# Side-chain substitutions in a nanobody against Candida albicans histidine protein kinase 1

The target was the response regulatory domain of Candida albicans histidine protein kinase 1: RILLAEDNLLNYKVCLKHLDKLGYKADHAKDGVVVLDKCKELLEKDEKYDVILMDIQMPRKDGITATRDLKTLFHTQKKESWLPVIVALTANVAGDDKKRCLEEGMFDFITKPILPDELRRILTKVG

The starting nanobody (both chains are numbered sequentially): DVQLQASGGGSVQAGGSLRLSCVASQNISSLYAMGWYRQVPGSQRERVALIYNGHIVYAGSVEGRFTISRDNAKNSIYLQMNNLKPEDSAVYYCRADLLPAYWGQGTQVTVSS

The predicted pose of the binder on its target:
């Protein structure tokens, strides 16, 4: 079960098409607040996302802050082992966002534009 | 709350092997992630290997040569480093991903050519 956090509708649709070609479906979150809300909804049902593709640059709550809040959420529920695999989506190839994502403890990252081979590579590591 | 003790560093010639150990003061079985990082003086710390809820990822530069493993009974993680290269020389740190993250003391690895 995949959650795709992306505020740009064009980028979302492109990524969804790549996922569909690889045999995956995804729920959508338009910002980090919606990411938290969807994870809370599933936890109330004793369910979880397996993977979150998390855009770093989002309105209201960015991907780094959302990751910290997710860690707090799952820790407070005593379900740390349920924390989804978080993969950052970043436009910044210069390395600051990469460093921040890895230091935040995200599993991995993908540089935009998102290519099918990069998605396959990451999803193969998870699954 | 969690104290991490890293050990197993040392000097070795290129092509050699070392095994790093990191012992936690508390139960690690519920942690979502633990990993190994390294830092060369004057450079940024880089992630070498991570165990994340049963999934493992390596830095590309060490894939195929390094193996991370976890022993919950001993509250420990390990890094088996084979076919060492001079570029692997660094201070190695273990990390437990909690809130906040906890870092072990570094252990020096020196690989001579």

All structures and binding effects here were computed rather than measured, so experiments might show otherwise.

## Y to F at position 52, V to N at position 57

In the binder's CDR2, Y52 hydrogen-bonded to the backbone of target P84 and lay against P84, V85 and F107. Binder V57 rested on target F107 and K125. The mutant ranked higher and became the baseline.

F52 gave up the hydrogen bond but added target L83 to its hydrophobic neighbors. N57 kept valine's contacts and formed hydrogen bonds to D108, K125 and the F107 backbone. Either substitution could explain the gain.

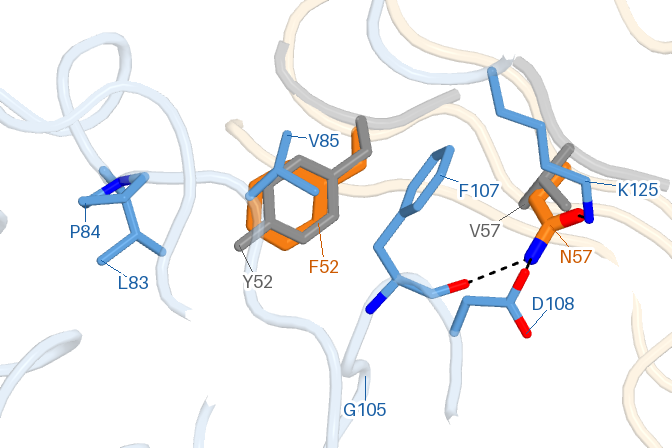
Y to F at 52 and V to N at 57 near target P84, F107 and D108, with old side chains gray, new ones orange and target residues blue. Throughout, dashed lines are the polar contacts of just the one model drawn; the description keeps to bonds found in a majority of the models.

## L to F at position 50, N to Y at position 57

L50 in CDR2 touched target F107, as did the hydrogen-bonding N57. The modelled interface deteriorated, so both substitutions were dropped.

F50 additionally reached target G105, but Y57 made none of asparagine's hydrogen bonds. Extra aromatic surface probably could not repay that loss.

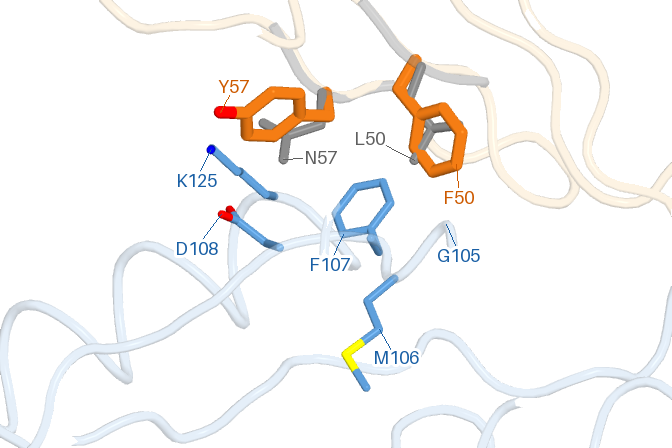
L to F at 50 and N to Y at 57 beside target G105, F107 and D108.

## Y to I at position 32, L to A at position 50, R to S at position 95

Y32 in CDR1 leaned on target K71 and L83, and L50 on F107. R95 in CDR3 bonded to the target's E103 backbone, despite the like charge of K71 nearby. This mutant ranked far lower and was discarded.

It could not be placed reliably on the target. Shrinking three contacting side chains may have removed too much support.

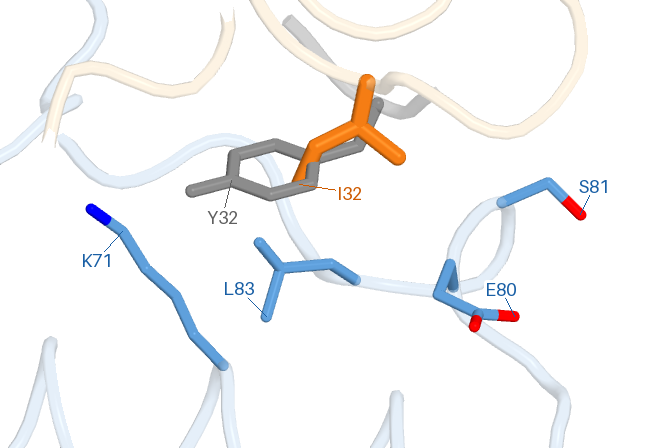
Y to I at 32 near target K71 and L83.

## Y to F at position 32, N to D at position 57, R to Y at position 95

These substitutions touched the binder's contacts with target L83, D108 and E103, respectively. Together they were predicted to destabilize the complex severely, and the baseline stayed.

No dependable binding mode emerged. D57 may have been repelled by target D108, though the three effects could not be separated.

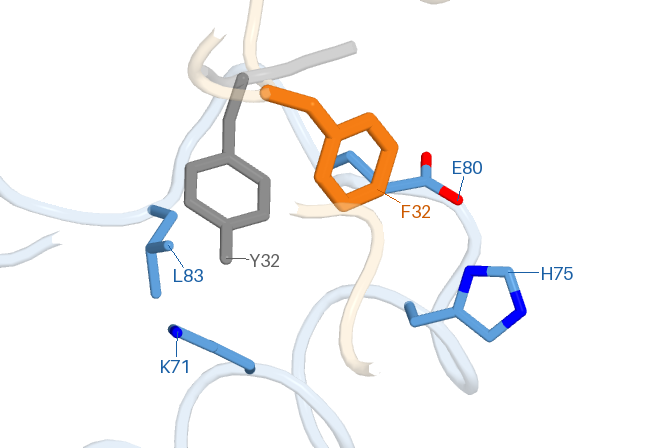
Y to F at 32, overlaid on the baseline pose, near target K71, H75 and L83.

## L to P at position 98

L98 in CDR3 only grazed target H75. The ranking was essentially unchanged, and leucine was retained.

P98 made no lasting contact. Binder L99 gained target T72 while binder D97 lost its salt bridge to K71, changes that perhaps offset each other.

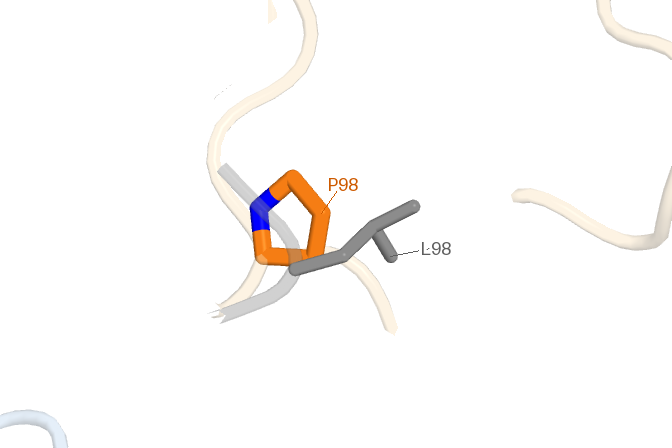
L to P at 98, with no target residue close enough to draw.

## S to F at position 30, R to N at position 95

S30 in CDR1 brushed target E80, while R95 bonded to the E103 backbone. The pair was expected to reduce affinity and was not kept.

F30 remained peripheral, and N95 had no steady partner. Losing arginine's long reach was the likelier cause.

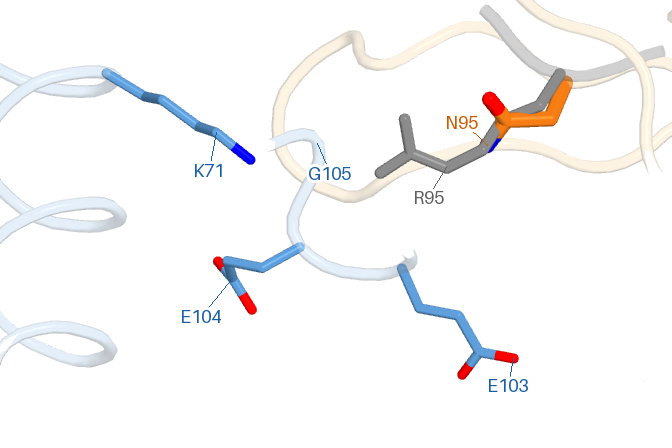
R to N at 95 near target K71 and E103.

## L to H at position 50, L to D at position 99

L50 contacted target F107, and L99 in CDR3 nestled against target K71 and H75. The modelled interface deteriorated sharply, leaving the baseline in place.

The mutant had no convincing orientation, possibly because polar groups had replaced two hydrophobic contacts.

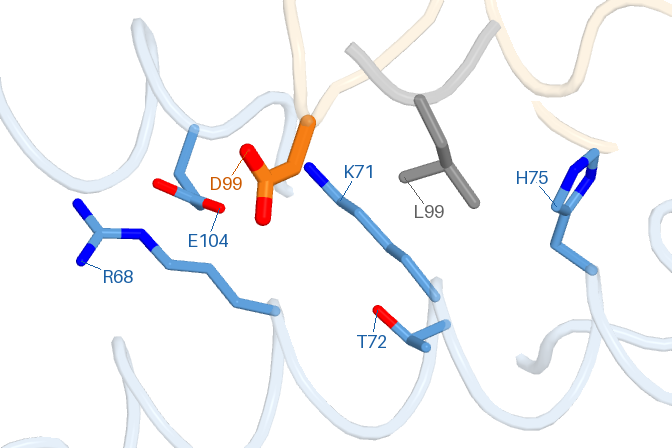
L to D at 99, overlaid on the baseline pose, near target K71, T72 and H75.

## L to T at position 99

Here the leucine beside target K71 and H75 was changed alone. The mutant ranked far lower and was set aside.

Its placement was again uncertain. Like aspartate, threonine is smaller and more polar than leucine, suggesting that this helical patch needed hydrophobic bulk.

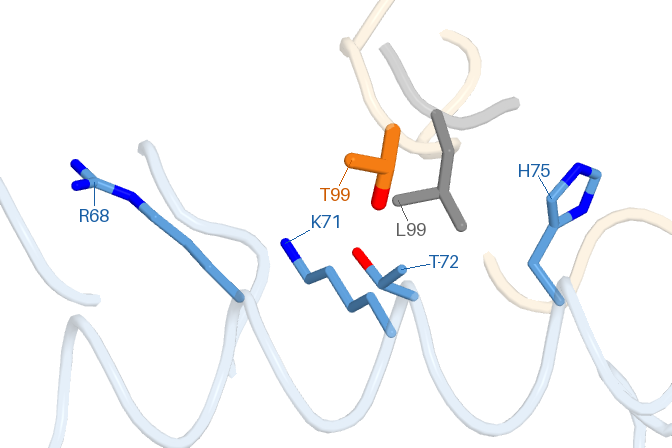
L to T at 99 near target K71, T72 and H75.

## N to E at position 57

N57 hydrogen-bonded to target F107, D108 and K125. Glutamate was expected to reduce affinity greatly, so asparagine stayed.

No trustworthy complex was obtained. As with aspartate, a negative charge beside D108 probably outweighed any attraction to K125.

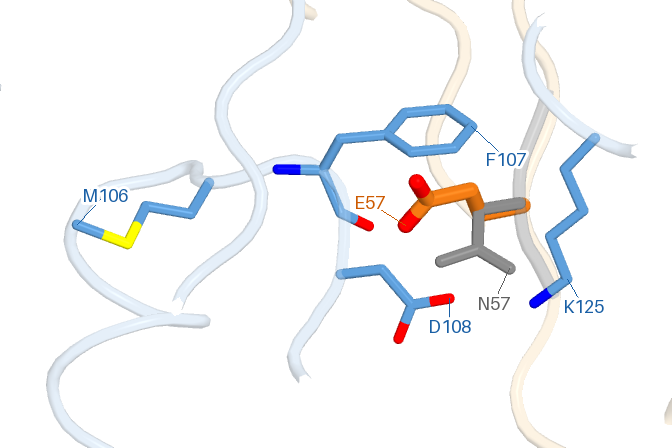
N to E at 57, overlaid on the baseline pose, near target D108 and K125.

## N to R at position 57

The same asparagine, between target D108 and K125, now gave way to a positive residue. This was predicted to destabilize the complex and was rejected.

R57 formed a salt bridge with D108 but sat near the like charge of K125 and lost the F107 backbone bond. With both charges adjacent, a neutral amide apparently fitted best.

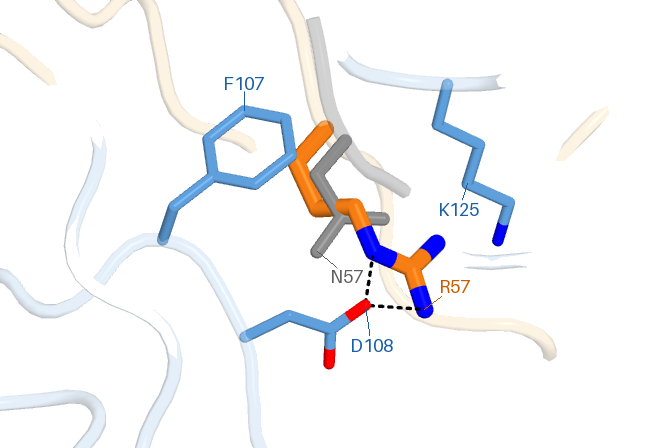
N to R at 57 beside target F107, D108 and K125.

## F to I at position 52, N to L at position 53

F52 covered target L83, P84, V85 and F107. Its CDR2 neighbor N53 bonded to the backbone of target S81 and L83. The mutant fell far below the baseline and was abandoned.

It found no reliable pose. Lost ring surface, lost hydrogen bonds or both could have been responsible.

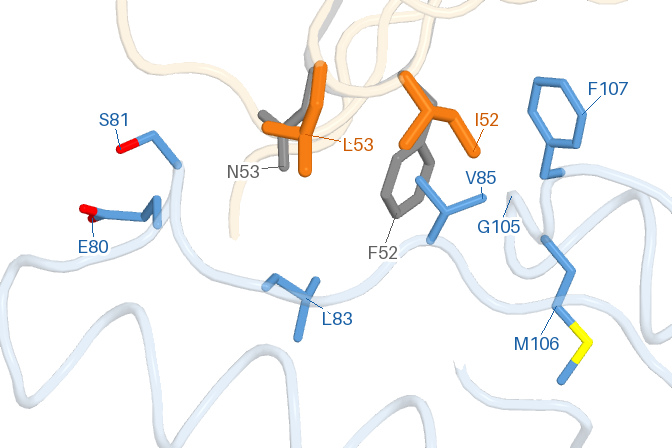
F to I at 52 and N to L at 53 near target S81, L83 and F107.

## H to F at position 55, D to N at position 97

H55 in CDR2 touched target V85, F107 and V126, bonding to the V126 backbone. D97 in CDR3 formed a salt bridge with target K71. Predicted affinity dropped steeply, and neither substitution was kept.

The binding mode was unresolved. Each substitution removed a polar interaction, but other mutants tolerated losing one or the other, so the contacts did not fully explain the drop.

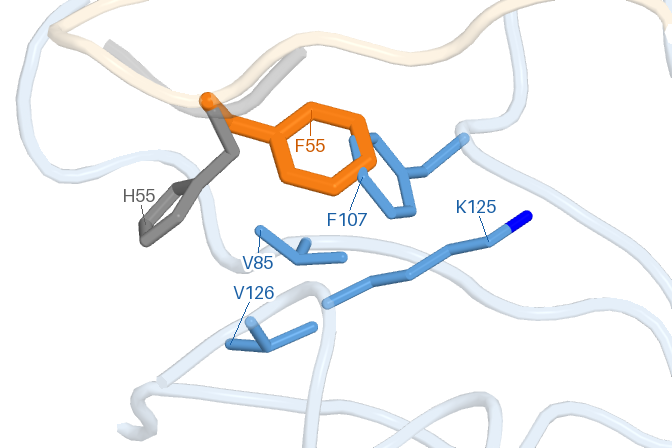
H to F at 55, overlaid on the baseline pose, near target F107 and V126.

## N to L at position 53

This mutant changed only the asparagine bonded to the backbone of target S81 and L83. It was predicted to destabilize the complex strongly and was discarded.

No credible pose remained. Leucine's side chain cannot donate hydrogen bonds, which this target loop seemed to require.

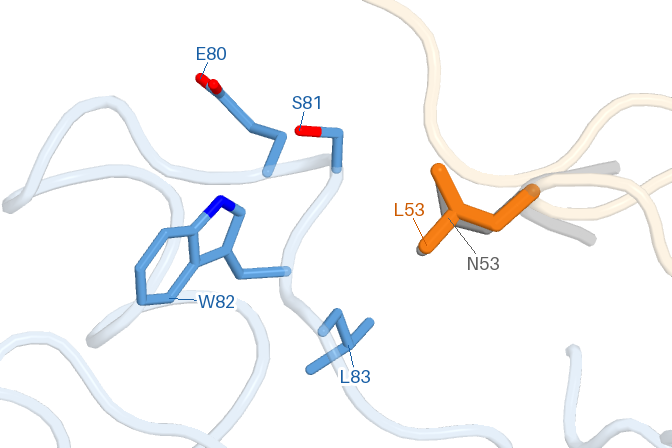
N to L at 53, overlaid on the baseline pose, near target S81 and L83.

## N to W at position 57, R to E at position 95, D to E at position 97

N57 bonded to target F107, D108 and K125, R95 to E103, and D97 to K71. The modelled interface deteriorated greatly, so the baseline held.

The mutant could not be positioned with confidence. Bulk at 57 and charge reversal near acidic E103 were both plausible causes.

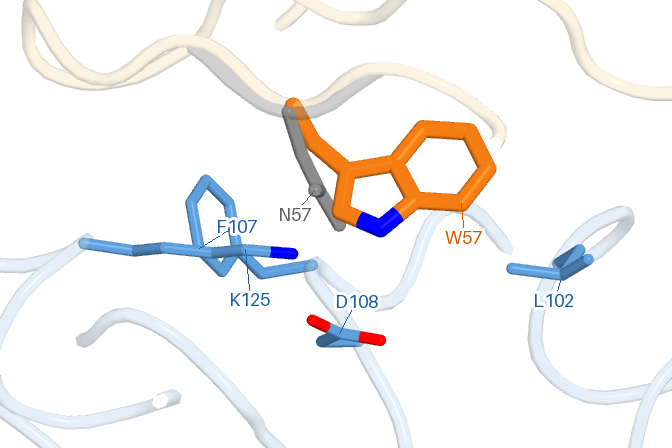
N to W at 57, overlaid on the baseline pose, near target F107, D108 and K125.

## A to S at position 33, N to R at position 53, I to T at position 56

A33 in CDR1 had no stable contact, N53 bonded to target S81 and L83, and I56 in CDR2 skimmed target F107. The combination was expected to enhance affinity and became the baseline.

R53 preserved both backbone bonds, consistent with a need for a donor. S33 lightly touched target G105, and T56 stayed marginal. Binder Y37 gained contact with target E103, while H55 lost its V126 bond and F52 its F107 contact. These mixed shifts did not clearly explain the gain.

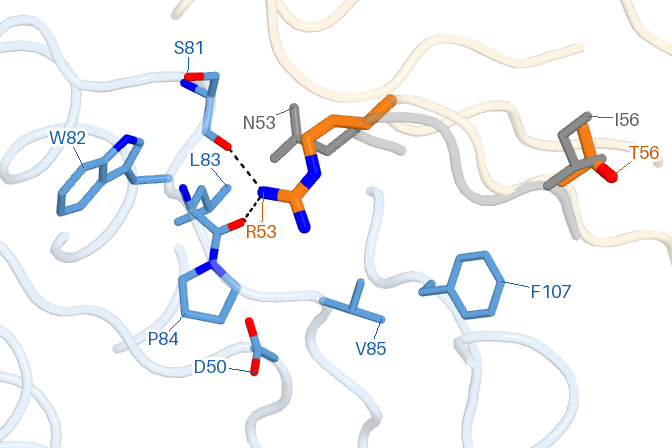
N to R at 53 and I to T at 56 near target S81, L83 and F107.

## Y to F at position 32

Y32 now bonded to the backbone of target K71 and H75 and lay against K71, E80 and L83. The mutant ranked higher and was adopted.

F32 lost the hydrogen bonds but fitted against all four residues. Binder F52 regained F107, L98 settled on H75, and L99 reached T72. Removing the hydroxyl probably allowed a closer fit, and the earlier drop with F32 likely came from its companion substitutions.

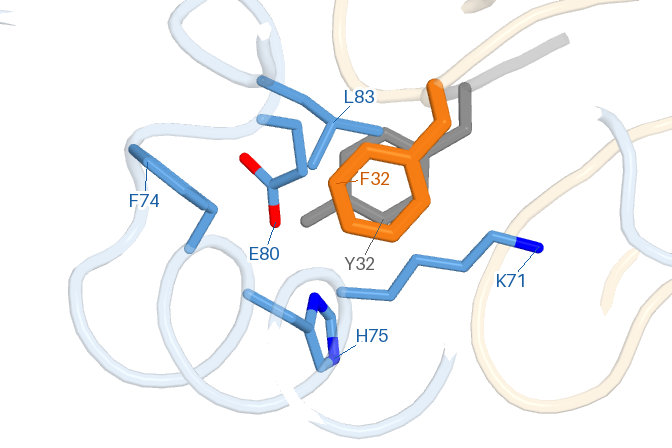
Y to F at 32 near target K71, H75, E80 and L83.

## What the predictions favor

This last mutant was the best overall and ranked far above the start, although its modelled interface was only moderately confident. It carried S33, T56, F32, F52, R53 and N57.

Its sequence: DVQLQASGGGSVQAGGSLRLSCVASQNISSLFSMGWYRQVPGSQRERVALIFRGHTNYAGSVEGRFTISRDNAKNSIYLQMNNLKPEDSAVYYCRADLLPAYWGQGTQVTVSS

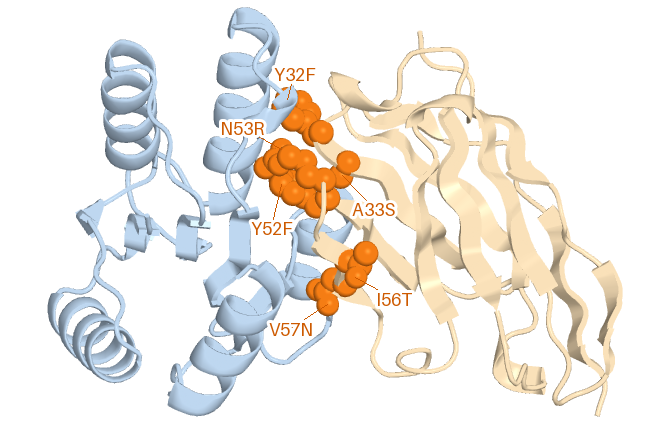
The final complex, with the target pale blue, the binder pale orange and side chains differing from the start as orange spheres.

The predictions favored phenylalanine at binder positions 32 and 52, flanking target L83, and leucine at 99 against the K71 to H75 helix. Position 53 suited a hydrogen-bond donor for the S81 and L83 backbone, and 57 a neutral amide between D108 and K125. Binder L50, H55, R95 and D97 appeared worth keeping, though none was changed alone. Framework Y37, Q44 and R47, never varied, contacted target K99, L102, M106 and F107.

The predictions disfavored charged or bulky residues at 57, leucine at 53, and small polar residues at 99.